The target is an MTH1187 family thiamine-binding protein from the DPANN group.

Target sequence: MLAQVSIFPTDKGASVSEYVVDAIRYIRSECRHRGMGCEVTSMATLIEGGMDDVYGVVIGAHRILRARSDRVYLVMTIDDRKDRQDSITRKKARIEELLLKG

Starting nanobody binder, numbered sequentially along the chain: QVQLQESGGGLVQAGGSLRLSCAASERISSFRFMGWFRQGPGKEREFAAAILIDEGLTYYADSVKGRFTISRDNDKNTVYLQMNSLKPDDTAVYYCAALRPKLYFDLLKPSDYDYWGQGTQVTVSS

Predicted starting complex, target first:
Amino acid sequence: MLAQVSIFPTDKGASVSEYVVDAIRYIRSECRHRGMGCEVTSMATLIEGGMDDVYGVVIGAHRILRARSDRVYLVMTIDDRKDRQDSITRKKARIEELLLKG
Amino acid sequence: QVQLQESGGGLVQAGGSLRLSCAASERISSFRFMGWFRQGPGKEREFAAAILIDEGLTYYADSVKGRFTISRDNDKNTVYLQMNSLKPDDTAVYYCAALRPKLYFDLLKPSDYDYWGQGTQVTVSS
């Protein structure tokens, strides 16, 4: 399962960046411990792993932020394809290959 | 068997400070979180602070934020709670708790923690 995750508190005003960085650090740490793929982009964090691990990481990030905030905004986009692994790396490599040909 | 042993509790005047320690019988790097809960007279056990052992990220209840600091020493297998500017309302039994890696958990929920110390009394007089 591949997921794109953007999560942040909505009640922190100018201080929001500190909380976003903490959520990203948490997500990266969980992915490492669970053997998941993880890539931070300018707009989101991409994670890849088993369905329960992906949801578990996102739920954990959500609860971490809710421990410090009264309102959390989460956008999650999921591509769930049976018997696929390394989709983050594979999609990036495929795009780079096509760009070189064209 | 994992054992957690708290120390450092006692009687202190309001405005004073205490440092609690929690020594683990195994390497704390085997835990995802370690933290402190407290239970005041006639109250339920409530979350006070936690630390993500790997990254050192810290989390606090609003009632203690800015006054309490959680930290860890991996070499000593120990987690600390520095409590400053203590108030009578901080009077409680303080419990150390540890949480192993698991699929789902709630950091604030006592029942999601796998191991508990026996507690240490902190009493803050006015």
């Amino acid at each position: 399962m591949l997921a794109q995750v953007s999560i942040f508190p909505t009640d922190k005003g100018a201080s929001v960046s500190e909380y976003v960085v903490d959520a990203i650090r948490y997500i990266r740490s969980e992915c490492r411990h669970r053997g998941m793929g993880c890539e931070v982009t300018s707009m989101a964090t991409l994670i890849e792993g088993g369905m329960d691990d992906v949801y578990g990481v996102v739920i954990g990030a959500h609860r971490i932020l809710r421990a410090r905030s009264d309102r959390v905004y989460l956008v999650m986009t999921i591509d769930d394809r049976k018997d696929r692994q390394d989709s983050i790396t594979r999609k990036k490599a495929r795009i780079e290959e096509l760009l070189l040909k064209g | 068997q994992v054992q957690l042993q708290e120390s450092g509790g006692g009687l202190v005047q309001a405005g004073g400070s205490l440092r609690l320690s929690c020594a683990a019988s195994e390497r704390i790097s085997s835990f995802r979180f370690m933290g402190w809960f407290r239970q005041g007279p006639g109250k339920e056990r409530e979350f006070a602070a936690a630390i993500l052992i790997d990254e050192g990220l810290t989390y606090y209840a609003d009632s203690v934020k800015g006054r309490f600091t959680i930290s860890r020493d991996n070499d000593k297998n120990t987690v600390y709670l520095q409590m400053n500017s203590l108030k009578p309302d901080d009077t409680a039994v303080y419990y150390c708790a540890a949480l192993r890696p698991k699929l789902y958990f709630d950091l604030l929920k006592p029942s999601d923690y796998d191991y508990w110390g026996q507690g240490t009394q902190v009493t803050v007089s006015s």

All structures and binding effects described here are computed predictions, not experimental findings.

## Mutant 1

From what the model says, Y104->R with L108->F, both in the binder's CDR3, likely diminishes binding. In the starting design, Y104 hydrogen-bonds to target D52 and lies against G56 and I59, while binder L108 rests on target A67. The mutant cannot be placed reliably, so its contacts are unknown and the starting design remains the incumbent.

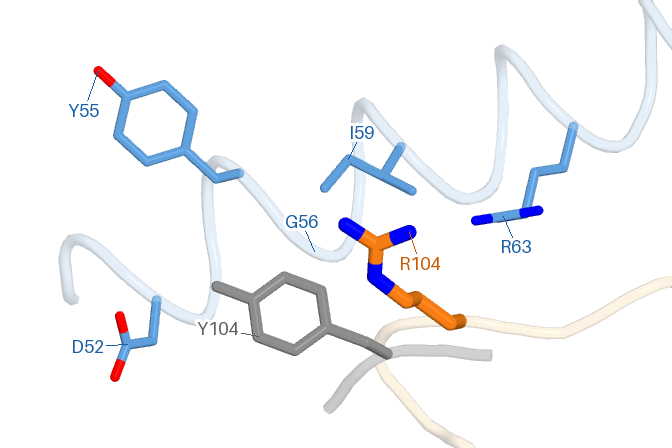
Y104->R near target D52, G56 and I59, with the old side chain gray, the new one orange and target residues blue. The close-ups each come from a single predicted structure, whose polar contacts are dashed; the text follows the consensus of the predictions, so the two can differ.

## Mutant 2

The predicted effect of the CDR3 replacements L103->I and F105->M is strongly favorable, making this mutant the incumbent. Binder I103 keeps the backbone hydrogen bond with target R34 and the packing on D52, but leaves D53. Binder F105 packs on target Y26, whereas the flexible M105 only grazes it and its surroundings. Binder Y59 shifts from target R68 to Y26, and binder R32 gains a hydrogen bond to the target's S29 backbone. The gain may come from this resettling of the interface.

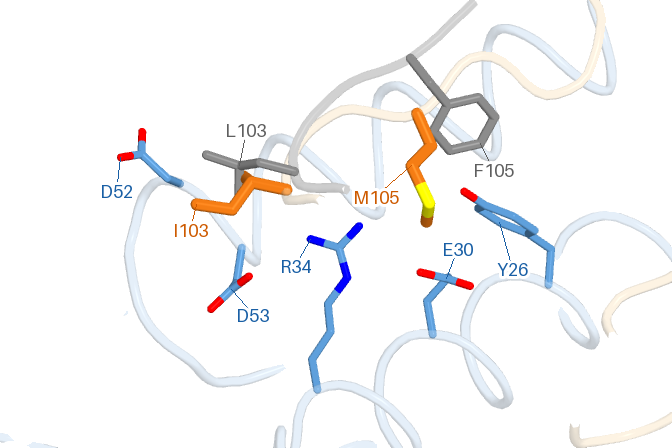
L103->I and F105->M near target Y26, R34 and D52.

## Mutant 3

Variant I103->G with M105->F is predicted to be sharply affinity-lowering, and no dependable pose emerges. Glycine removes the side chain that meets target D52 and may loosen CDR3, while phenylalanine puts a rigid ring back at binder position 105. Either could be responsible.

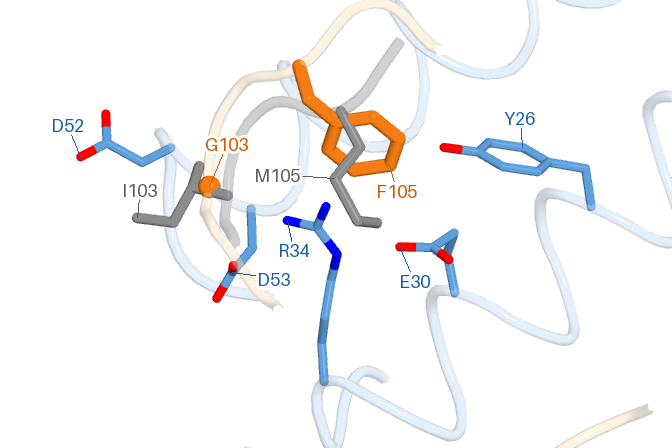
I103->G and M105->F near target Y26, R34 and D52.

## Mutant 4

According to the model, R32->Q in CDR1 with Y59->E in CDR2 likely weakens binding greatly. Binder R32 hydrogen-bonds to target S29 and forms a salt bridge with E30, which neutral glutamine cannot reproduce. Binder Y59 covers target Y26 and I64, a hydrophobic patch ill suited to glutamate. Both losses are plausible causes, though the mutant's position is uncertain.

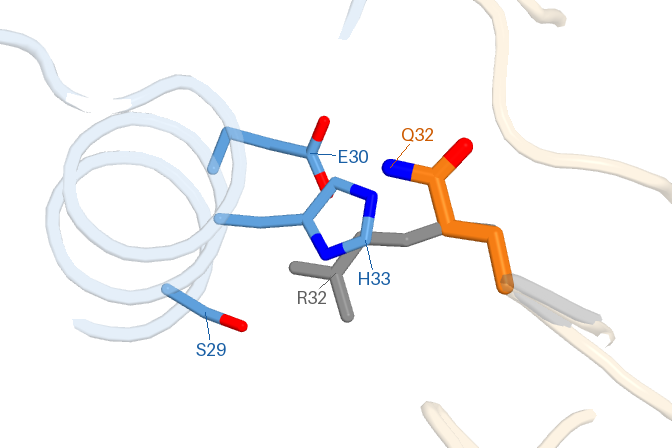
R32->Q overlaid on the incumbent's pose, near target S29, E30 and H33.

## Mutant 5

The computed effect of L52->K and Y59->A, both in CDR2, is highly detrimental. Binder L52 only brushes target S29 and E30. Lysine might in principle pair with that glutamate, but alanine strips away the ring that covers target Y26 and I64. The model finds no convincing arrangement for the pair.

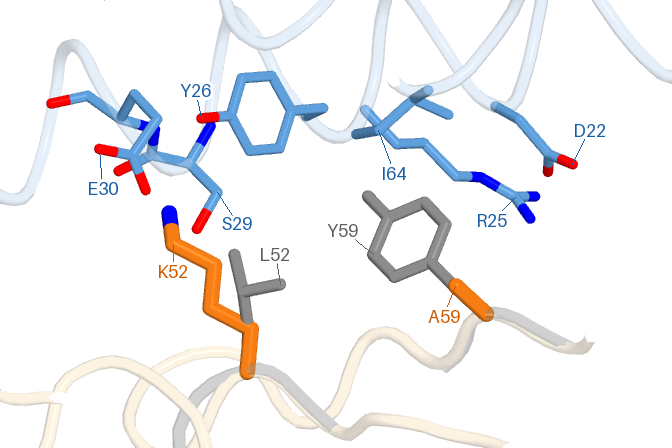
L52->K and Y59->A overlaid on the incumbent's pose, near target Y26, S29, E30 and I64.

## Mutant 6

Variant I103->P, Y104->F and M105->F is modelled as strongly affinity-lowering. Proline constrains the CDR3 backbone where it bonds with target R34, binder F104 lacks the hydroxyl that reaches target D52, and binder position 105 regains its ring. With no trustworthy pose, these effects cannot be separated.

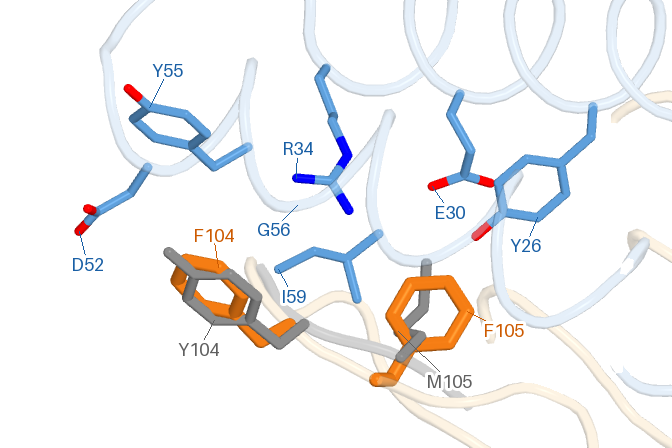
Y104->F and M105->F near target Y26, E30, D52 and I59.

## Mutant 7

The model suggests that E55->M with Y59->D, in CDR2, greatly diminishes binding, and it leaves the pose unresolved. Binder E55 forms a salt bridge with the target's R32, which uncharged methionine cannot keep. Aspartate is also a small, charged substitute for a ring lying on target Y26 and I64.

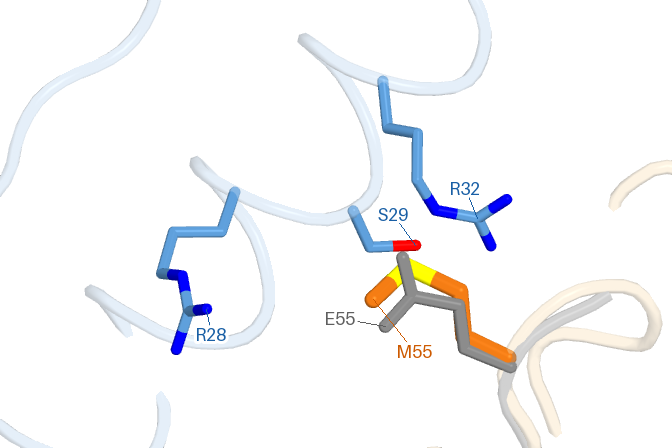
E55->M overlaid on the incumbent's pose, near target R28, S29 and R32.

## Mutant 8

The predicted effect of F33->H in CDR1 with L52->V in CDR2 is favorable, and the mutant becomes the incumbent. Binder F33 packs on target Y26, while its histidine successor merely skims E30. Binder V52 stays in faint contact with target S29. Elsewhere, binder L107 and L108 gain packing on target Y26 and I64, respectively, so the smaller side chains may let CDR3 settle closer.

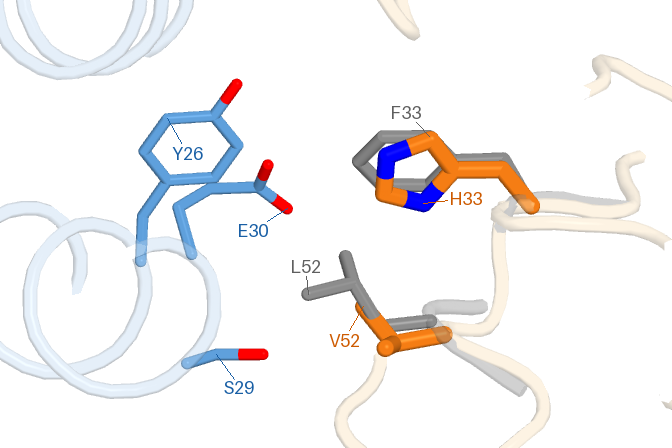
F33->H and L52->V near target Y26, S29 and E30.

## Mutant 9

Variant I103->P with M105->F is expected to lower affinity substantially. Binder P103 retains the backbone bond with target R34 but loses the packing on D52. Binder F105 packs on target E30 and makes a backbone hydrogen bond with R63. However, binder R32 loses its hydrogen bonds to target S29 and sits near the like-charged target R34, which may outweigh those gains.

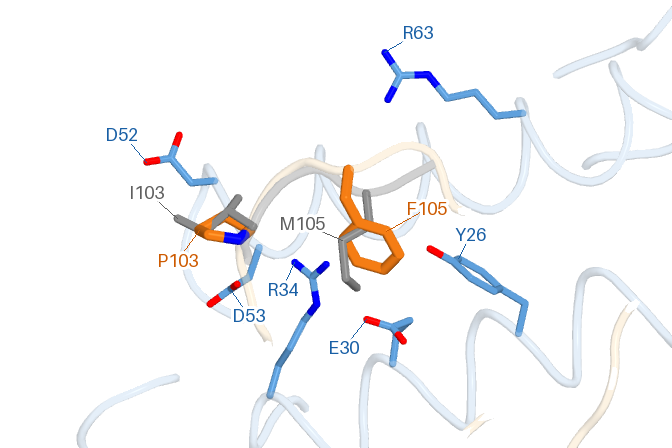
I103->P and M105->F near target E30, R34, D52 and R63.

## Mutant 10

From what the model says, L57->R in CDR2 with D106->E in CDR3 likely costs a great deal of binding. Binder L57 packs against target R25, where another arginine could be repelled. Binder D106 forms a salt bridge with target R63, and glutamate keeps the charge but lengthens the reach. No reliable pose is available to test either explanation.

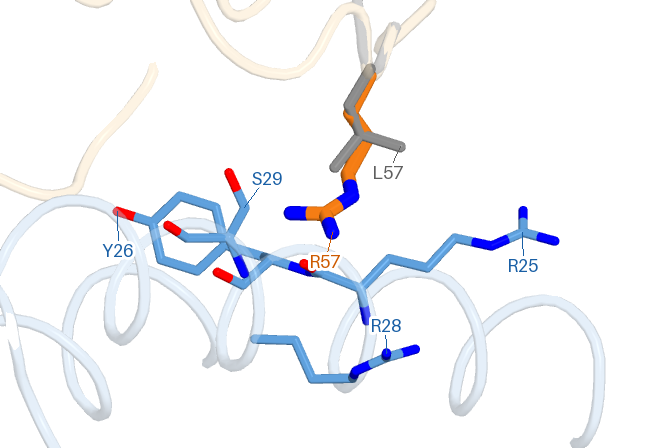
L57->R overlaid on the incumbent's pose, near target R25, Y26 and R28.

## Mutant 11

The computed effect of H33->Y in CDR1, with L99->V and M105->Y in CDR3, is favorable, and all three are carried forward. Two glancing contacts become definite: binder Y33 hydrogen-bonds to target E30, and binder Y105 packs on E30 and makes a backbone hydrogen bond with target R63. Binder position 99 has no lasting target contact before or after. Tyrosine offers both a packing face and a hydrogen-bond donor, which plausibly suits the area around this glutamate, although no replacement is tested alone.

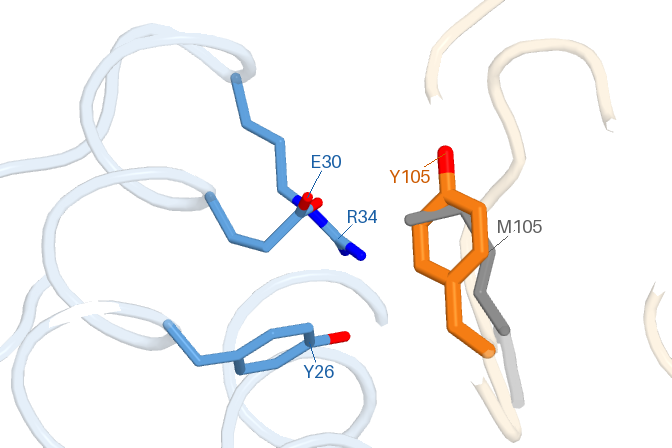
M105->Y near target Y26, E30 and R34.

## Mutant 12

Variant I103->L with Y104->F is predicted to be roughly affinity-preserving, and the incumbent stays. Binder L103 keeps its predecessor's contacts and adds packing on target D53. Binder F104 loses the hydrogen bond to target D52 but still lies on G56 and I59. The ring thus seems more important than its hydroxyl, unless leucine compensates for the loss.

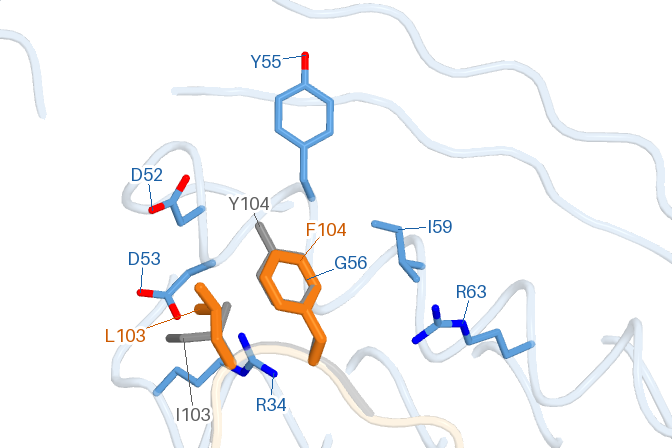
I103->L and Y104->F near target D52, D53, G56 and I59.

## Mutant 13

According to the model, R32->N in CDR1, with K102->W and Y104->H in CDR3, likely weakens binding severely. Asparagine gives up the salt bridge to target E30, tryptophan adds bulk where lysine hardly reaches target R34, and histidine offers target G56 and I59 a smaller, more polar ring. The mutant's placement is too uncertain to tell which matters.

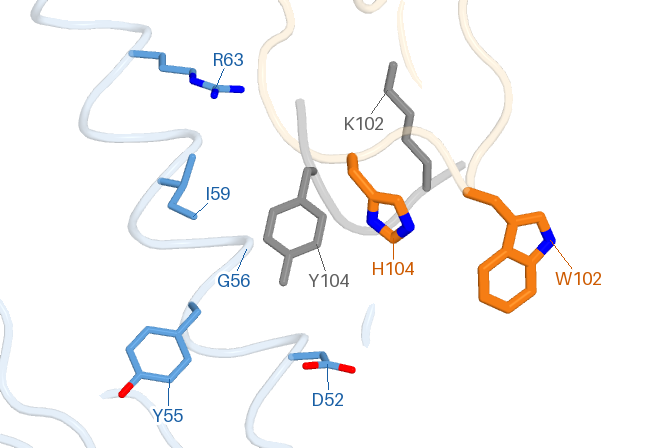
K102->W and Y104->H, with target D52, G56, I59 and R63.

## Mutant 14

The predicted effect of P101->Y, I103->P and Y105->F, all in CDR3, is strongly detrimental. Binder Y101 keeps proline's contact with target H33, adds packing on R34 and hydrogen-bonds to D53. But binder P103 leaves target D52, binder F105 only grazes target Y26 and G60, and binder L108 comes off target A67 and R68. Gains at one end of the loop apparently fail to offset losses along the rest.

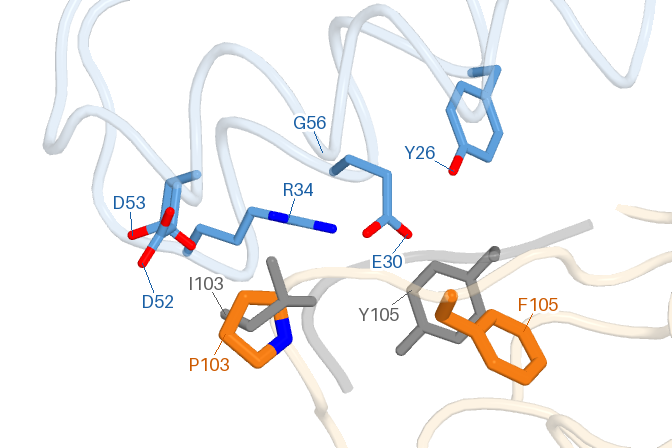
I103->P and Y105->F near target Y26, E30, R34 and D52.

## Mutant 15

Variant V52->P in CDR2 with Y104->D in CDR3 is modelled as sharply affinity-lowering. Binder D104 forms a salt bridge with target R63 but abandons D52, G56 and I59. Binder P52 loses valine's light touch on target S29, and binder E55 loses its hold there too. The new charge pair may be a poor trade for ring packing, though proline could also distort CDR2.

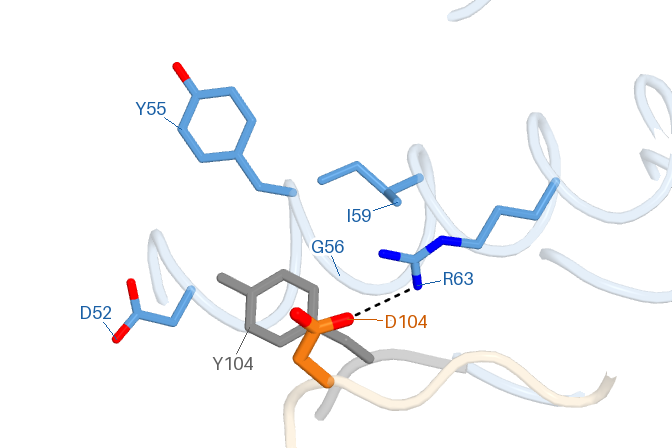
Y104->D near target D52, G56, I59 and R63.

## Mutant 16

The model suggests that Y105->V with D106->Q, in CDR3, greatly diminishes binding. Binder V105 loses the packing on target E30 and the backbone bond with R63, only skimming Y26 and G60. Binder Q106 still lies against target R63 but has no charge for a salt bridge. Weakening both links to this arginine probably contributes.

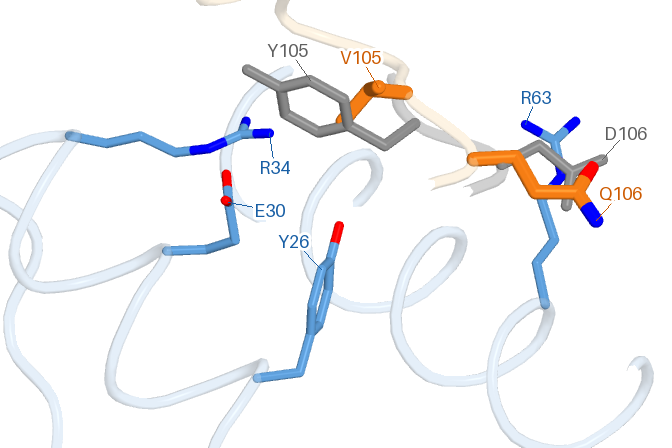
Y105->V and D106->Q near target Y26, E30 and R63.

## Mutant 17

The computed effect of V52->L in CDR2 with Y105->F in CDR3 is highly detrimental. Either residue at binder position 52 just brushes target S29. Binder F105 loses the packing on target E30 and keeps only a faint contact with R63, while binder L108 leaves target R68. Phenylalanine at 105 is common to several mutants predicted to be much weaker, which casts suspicion on it, but it is never introduced alone.

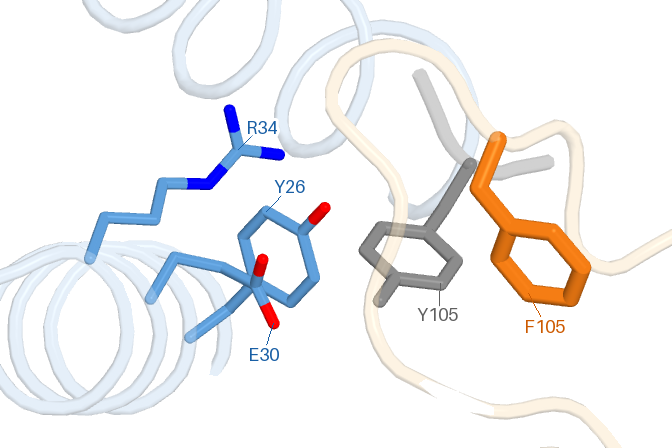
Y105->F near target Y26, E30 and R34.

## What this target wants

The best design is mutant 11, predicted to bind far better than the start, with a confidently modelled interface. Relative to the start, it carries F33->Y, L52->V, L99->V, L103->I and F105->Y.

Final sequence: QVQLQESGGGLVQAGGSLRLSCAASERISSFRYMGWFRQGPGKEREFAAAIVIDEGLTYYADSVKGRFTISRDNDKNTVYLQMNSLKPDDTAVYYCAAVRPKIYYDLLKPSDYDYWGQGTQVTVSS

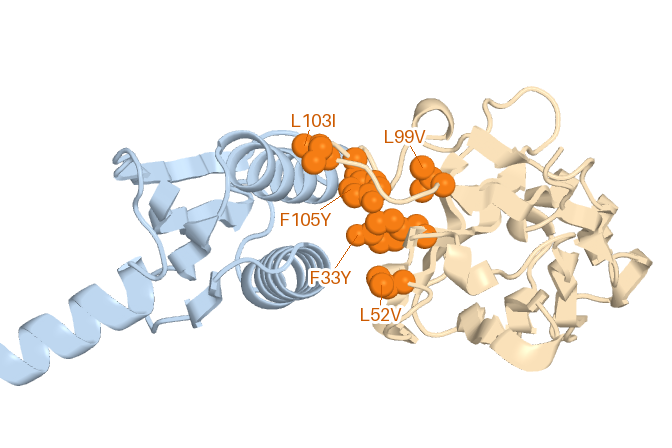
The final complex, with the target pale blue, the binder pale orange and side chains that differ from the start as orange spheres.

The predictions favor matching the charges on this helical surface: binder R32 with target E30, binder E55 with target R32, and binder D106 with target R63. They also favor tyrosines at binder positions 33 and 105, both meeting target E30.

For packing, they favor an aromatic ring at binder 59 against target Y26, isoleucine or leucine at binder 103 against target D52, and tyrosine or phenylalanine at binder 104 over target G56 and I59. Binder leucines 107 and 108 complete the contact along target I64, A67 and R68.

The predictions disfavor combinations that remove those charges, put glycine or proline at binder 103, place small or charged residues at 59, use charged residues or histidine at 104, or restore phenylalanine at 105. Because every mutant combines replacements, these preferences remain inferences about the individual positions.